# A nanobody against a proline loop on a methyltransferase

A loop proline, flanked by a lysine and a glycine, was the landmark of this site on a class I SAM-dependent methyltransferase from Planctomycetota. The binder was a 123-residue nanobody, numbered sequentially rather than by an antibody scheme. All structures and effects described here were computed, and none was checked by experiment.

Target: MKPTLKQLFGYVSPRCLYGLLRRQVWIRTHPDVPWLTRQAVEILDTRLKPGDTGLEWGSGRSTVWFAQRVAHLTSIEHNVRWYKRIKKALSEKGAGNVDLLYAPLDQMDKGKPKYVRVAAELPKATLDFVLVDGRLRDQCTEVALQLLKPGGMLIIDDAARYIQHSYCCPQSPYAQNGPPSIVWAKIASELKAMEAEVIWTSDSVTATVFYILPAGKV

Starting nanobody: QVQLQESGGGLVQAGGSLRLSCTTSGLTSSNYVLSWFRQAPGEEREFVGAIRSNNGITDYADSVKGRFTISRDNAKNTFYLQMNSLKTEDTAVYYCAAGVFGSGTNRNGYRYWGQGTQVTVSS

Structure prediction before any mutation:
């Protein structure tokens, strides 16, 4: 169930407006970093290792940024114009360690969107990290959990829209009364059952959440 | 022009220690991954370890973890491989390498290479 405009306005405050300004300053002064919370970028910058391999849904600033920090990245983009722009940028920079995949949202594969399914063909339990920052985030997160190594890192952007939490930001009304889909409810239960470590980051406007899978999970 | 130069190789007895240096010049980006590879006679170059230039995060091959340490001195444009508890199996030509993309364990992701320095570990 989507929140009303009145519910959304109930979460807009002077602190939120200040946070938005700070976020815009940060984004403009750091054109090469992922469009995540600042704290999330700092966590990624300190935890990613040169030998790591990963996957992202939603190509962009993060694609080149990851490529400079890790051994290999699979990046999935649904928008053909944006896909072509990122492909050109990767070629011009010589980023040969990115598999950039185009998968439009309206194509189906085995009864599910190809956007989600193209990642399911990757070997299970082989990735060090997965960033969910595109479309169909609940379905993508289900796939991500199958692809991550024990100890792997799941990153979900705009997480306050999808995952129940105790703090307040403009996105909080979307998940205030529980998971916004059956798939998100299943994911929440699975992450709790495996006792994944949770790290919430917020800039008073949006949130990026990290789940660190236990070292014994397969 | 980018140049990498290794130094510090030599002969050392098993159980001993040796420190290799790699001096870098001409790197125009601060976001290089700097690595050590090694090649024994008749074998392919194999990954030893890497360090990310901007924040010092390291990664190592399993065969050297706990024995080898990579560090860097940004002021001297130099990075090091400290090799402890050396084994005869560590005998190889050691190369430093630099790359912006595809830097991990894959040698094909490194665009710039030094000429190599010989390390010989005797019994």
């Amino acid at each position: 169930m989507k929140p009303t405009l009145k519910q959304l306005f109930g979460y807009v405050s002077p602190r939120c407006l200040y946070g938005l300004l700070r976020r815009q300053v940060w984004i403009r002064t750091h054109p090469d970093v992922p469009w995540l919370t600042r704290q999330a970028v700092e966590i990624l910058d300190t935890r990613l290792k040169p030998g790591d391999t990963g996957l992202e849904w939603g190509s962009g600033r993060s694609t080149v940024w990851f490529a400079q920090r890790v051994a290999h990245l699979t990046s999935i983009e649904h928008n053909v114009r944006w896909y072509k722009r990122i492909k050109k940028a990767l070629s011009e920079k010589g980023a040969g360690n990115v598999d950039l995949l185009y998968a439009p949202l309206d194509q189906m594969d085995k009864g599910k969107p190809k956007y989600v399914r193209v990642a399911a063909e990757l070997p299970k339990a082989t990735l060090d990290f997965v960033l969910v920052d595109g479309r169909l985030r609940d379905q993508c997160t289900e796939v991500a959990l199958q692809l991550l190594k024990p100890g792997g890192m799941l990153i979900i952007d705009d997480a306050a829209r999808y995952i129940q939490h105790s703090y307040c930001c403009p996105q909080s009304p979307y998940a205030q009364n529980g998971p916004p889909s059956i798939v998100w409810a299943k994911i929440a239960s699975e992450l709790k059952a495996m006792e994944a470590e949770v790290i919430w980051t917020s800039d008073s406007v949006t949130a990026t959440v990290f789940y660190i899978l236990p070292a014994g999970k397969v | 022009q980018v140049q990498l130069q290794e130094s510090g190789g030599g002969l050392v007895q098993a159980g001993g220690s040796l420190r290799l240096s790699c001096t870098t010049s001409g790197l125009t980006s601060s976001n290089y991954v700097l690595s050590w590879f090694r090649q024994a006679p008749g074998e392919e170059r194999e990954f030893v370890g890497a360090i990310r230039s901007n924040n010092g995060i390291t990664d190592y091959a399993d065969s050297v973890k706990g024995r080898f340490t990579i560090s860097r001195d940004n002021a001297k444009n130099t990075f090091y491989l400290q090799m402890n508890s050396l084994k005869t199996e560590d005998t190889a030509v050691y190369y430093c390498a630099a790359g912006v993309f595809g830097s991990g364990t894959n040698r094909n992701g490194y665009r710039y290479w030094g000429q190599g320095t010989q390390v010989t570990v005797s019994s």

Each step edited the parent sequence, meaning the best design up to that point, and was compared with it.

## Along the proline loop

The first step combined N55→T, S103→N and G104→Y. Binder N55 had hydrogen-bonded to the backbone of target D45, S103 had grazed target P50 and V70, and G104 had made a backbone-to-backbone hydrogen bond with P50. Predicted affinity decreased sharply, and no reliable pose emerged. A tyrosine may not have fitted where glycine approached so closely, but no edit was isolated.

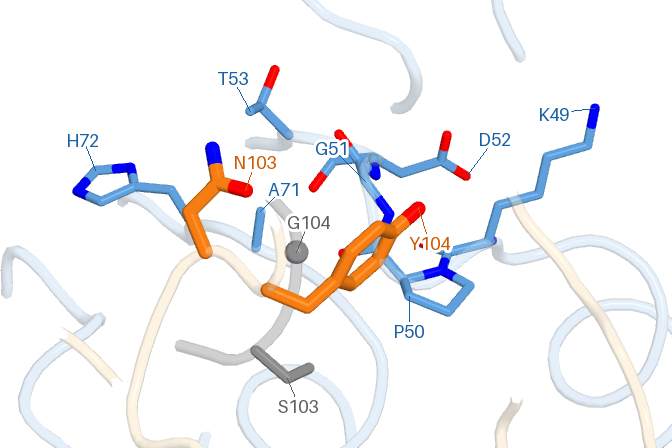
G104→Y and S103→N near target P50, G51 and A71, with old side chains gray, new ones orange and target residues blue. Each close-up shows one of several predicted models, with close polar atoms joined by dashes; some don't hold up in repeat predictions, and the text doesn't count them.

D59→F replaced a CDR2 aspartate that lay against target K49 and P50 and hydrogen-bonded to the backbone of G51. The predicted effect was strongly negative. The complex could not be modelled with confidence, perhaps because phenylalanine offered neither that hydrogen bond nor a charge complementary to the lysine.

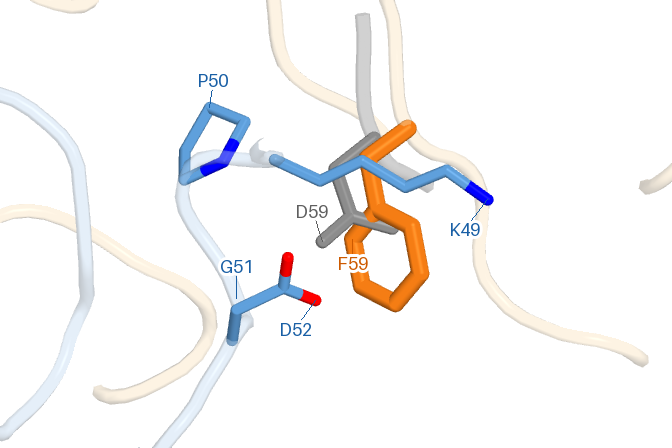
D59→F beside target K49, P50, G51 and D52.

N55→D changed only the binder residue bonded to the backbone of target D45. A large decrease in predicted affinity followed, with no dependable pose. The edit kept the shape but put a negative charge beside an acidic residue, a likely source of repulsion.

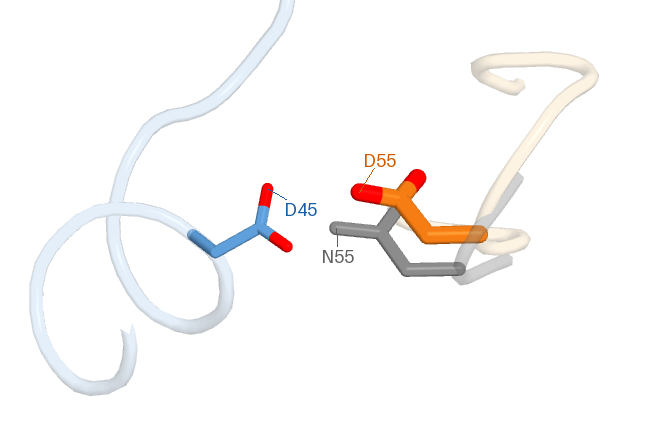
N55→D beside target D45.

## Around the target's Q68 helix

In CDR1, N31→P replaced a residue that only brushed target Q68 and R69. Predicted affinity was essentially unchanged, so the parent sequence stayed. The proline just reached R69, and the position apparently contributed little at this stage.

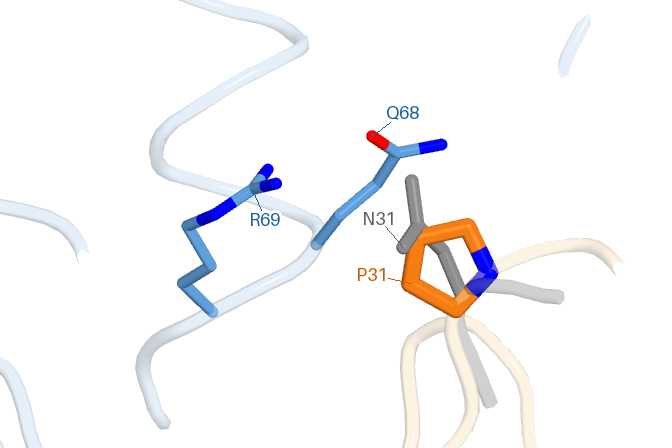
N31→P near target Q68 and R69.

F101→A removed the CDR3 ring that nestled among target V64, A67, Q68, K93, G94 and A95. Predicted affinity decreased greatly. No convincing pose remained, suggesting that a methyl group could not fill this hollow between helices.

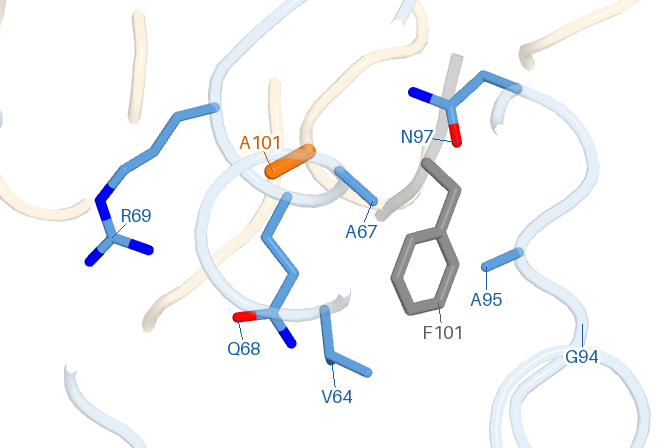
F101→A near target V64, A67, Q68 and A95.

## CDR2 between target D45 and R69

The next step joined R52→L, D59→R and V100→L. Binder R52 had rested on target R69 and hydrogen-bonded to the backbones of L48 and R69. Binder D59 had held the target's K49–G51 stretch, while V100 had skimmed A67 and Q68. The predicted effect was heavily negative, and the pose became uncertain. Lost hydrogen bonds or an arginine facing target K49 could each have contributed.

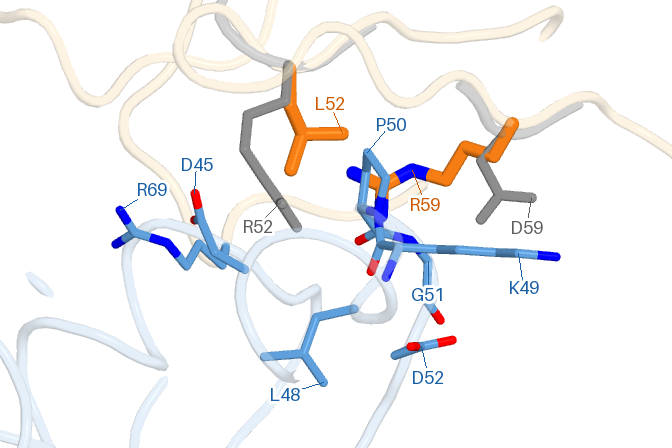
R52→L and D59→R near target L48, K49, P50 and R69.

R52→D, N54→S and F101→W then altered the same arginine, an asparagine in faint contact with target D45 and R69, and the ring in the hollow. Predicted affinity decreased steeply, leaving no trustworthy pose. Aspartate could not donate the arginine's hydrogen bonds, and tryptophan may have been too large, though the combination obscured the cause.

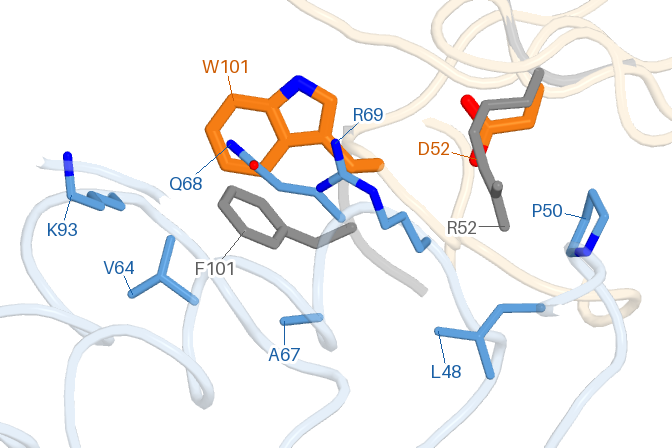
F101→W and R52→D near target L48, P50, Q68 and R69.

Another step brought together N55→Y, I57→V and V100→L. Binder N55 had bonded to the backbone of target D45, I57 had leaned on T46 and K49, and V100 had lain at the edge of A67 and Q68. Predicted affinity increased greatly, and this became the parent sequence.

Y55 lay against target D45 and T46, V57 kept the isoleucine's partners, and L100 stayed peripheral. Binder R52 gained a salt bridge with D45 but lost its bond to the R69 backbone. Binder N31 now bonded to the Q68 backbone and rested on R69, while V33 eased away from P50. The tyrosine's broad surface and the salt bridge plausibly helped, but no single edit could be credited.

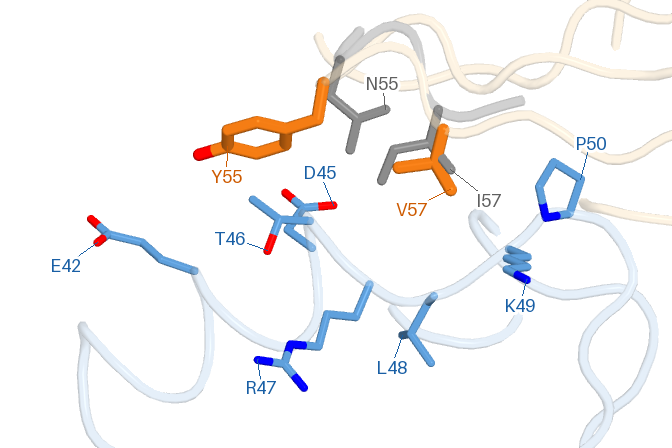
I57→V and N55→Y beside target D45, T46 and K49.

## CDR1 beside target Q68 and R69

V33→I enlarged a binder residue now only in light contact with target P50 and Q68. The predicted effect was positive, and the edit was carried forward. I33 settled against target R69 as N31 lost that contact, so the extra carbon probably improved the fit along the arginine. Binder D59 also came near the like-charged target D52, which did not cancel the gain.

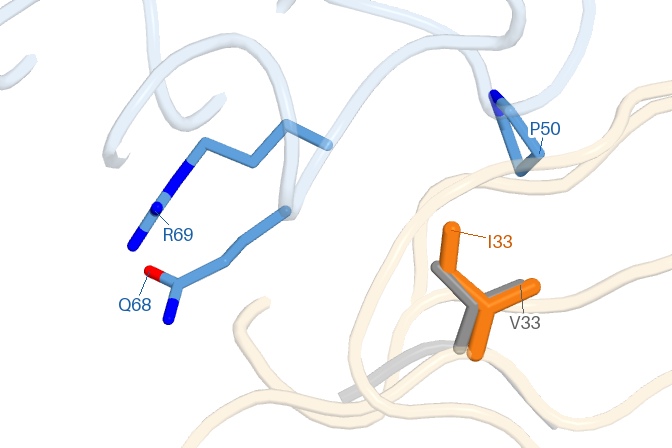
V33→I near target P50, Q68 and R69.

N31→M replaced the asparagine that now hydrogen-bonded to the backbone of target Q68. Predicted affinity decreased markedly, and no pose was well supported. Methionine could not make that bond, which suggested that a position earlier tolerant of proline had since acquired a job.

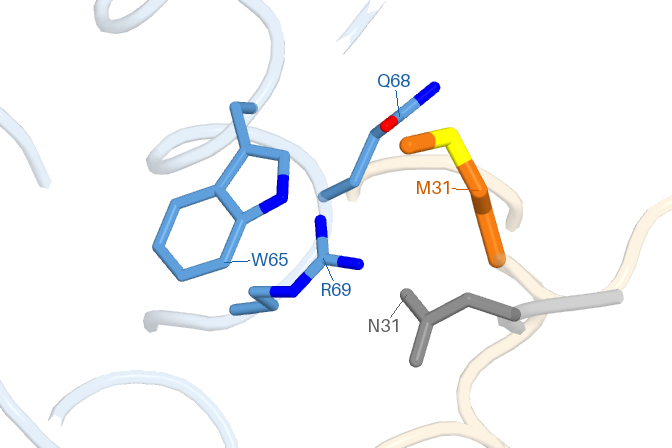
N31→M near target W65, Q68 and R69.

N31→D exchanged the same Q68-bonded amide for a carboxylate. Here the predicted effect was negative. D31 formed a salt bridge with target R69 but gave up the backbone bond, and the ion pair apparently compensated only in part.

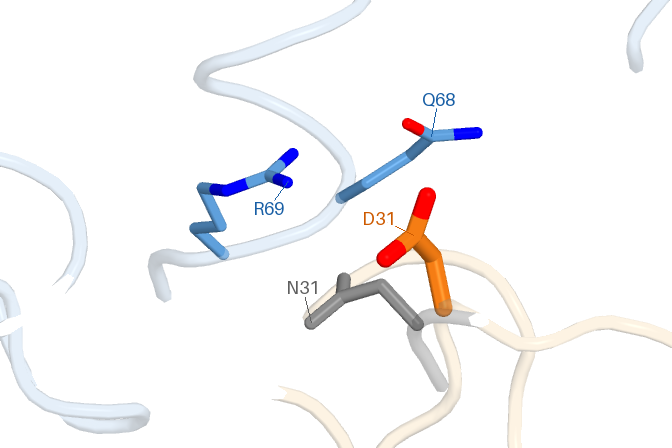
N31→D beside target Q68 and R69.

## The CDR3 hollow and the central contacts

F101→Y added a hydroxyl to the ring lying on target A67, Q68, K93, G94 and A95. Predicted affinity decreased. The tyrosine kept the same neighbors, so the contacts did not explain the loss, though partly burying an unpaired hydroxyl may have been costly.

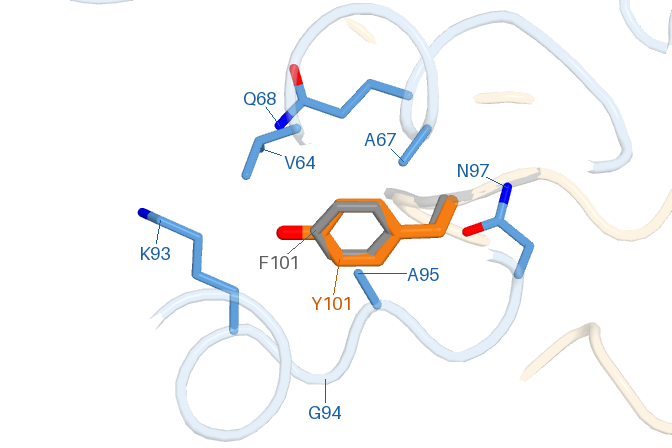
F101→Y among target A67, Q68, K93, G94 and A95.

G102→H added a side chain where the binder's backbone hydrogen-bonded to target N97 and to the backbone of A67. The predicted effect was strongly negative. H102 lay against target P50, V70 and A71, bonded to the P50 and V70 backbones, and kept the N97 bond. However, the A67 bond disappeared, and binder N31 no longer bonded to the Q68 backbone. The added bulk probably disturbed a close fit that new contacts could not replace.

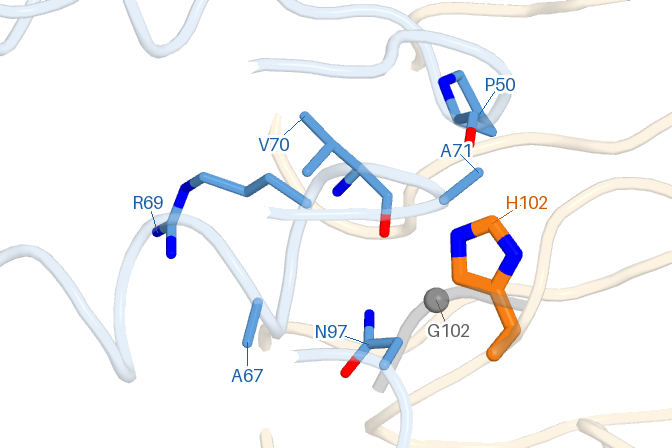
G102→H near target P50, A67, V70, A71 and N97.

F101→H put a smaller, polar ring where phenylalanine covered target A67, Q68 and K93–A95. Predicted affinity decreased by a wide margin. H101 gained a hydrogen bond to the K93 backbone but lost A67 and G94, consistent with a hollow that preferred nonpolar filling.

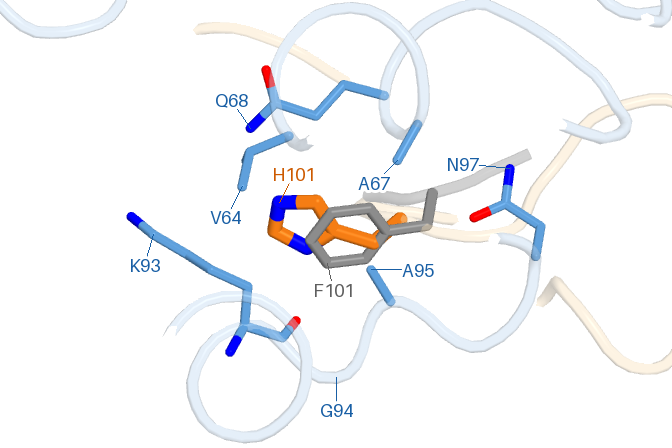
F101→H among target A67, Q68, K93, G94 and A95.

A50→S, R52→F and L100→K were made together. Binder A50 had sat on target P50, and L100 had grazed Q68. Binder R52 had salt-bridged to target D45, bonded to the D45 and L48 backbones, and lain against P50 and the like-charged R69. The predicted effect was severely negative, with no credible pose. Losing the arginine's network was a plausible cause, although the other edits may have shared responsibility.

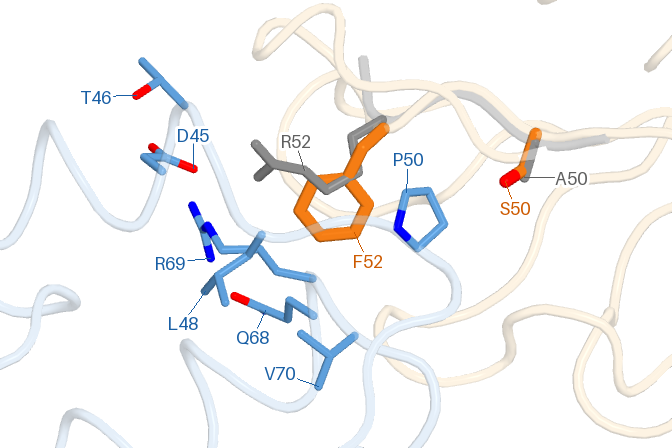
R52→F and A50→S near target D45, L48, P50 and R69.

## What the target wanted

The best design carried V33→I, N55→Y, I57→V and V100→L. Its modelled interface was confident, and its predicted affinity was far above that of the start.

Final nanobody: QVQLQESGGGLVQAGGSLRLSCTTSGLTSSNYILSWFRQAPGEEREFVGAIRSNYGVTDYADSVKGRFTISRDNAKNTFYLQMNSLKTEDTAVYYCAAGLFGSGTNRNGYRYWGQGTQVTVSS

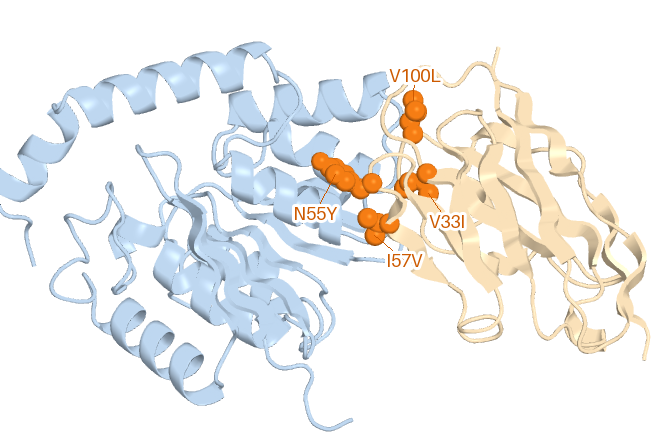
The final complex, with the target pale blue, the binder pale orange and side chains that differ from the start as orange spheres.

In CDR3, the predictions favored phenylalanine at binder position 101 and glycine at 102, whose backbone could reach target A67 and N97. In CDR1, they favored an amide at 31 for the target's Q68 backbone and isoleucine at 33 against R69.

In CDR2, they favored aspartate at binder position 59 beside target K49–G51. The best model also had alanine at 50 on the proline, arginine at 52 and asparagine at 54 engaging target D45, and tyrosine at 55 with valine at 57 over T46, though none of these was tested alone.

The predictions argued against an acid at binder position 55, a ring at 59, bulk at 102, and small or polar replacements at 101. They also disfavored trading established backbone hydrogen bonds for new side-chain contacts.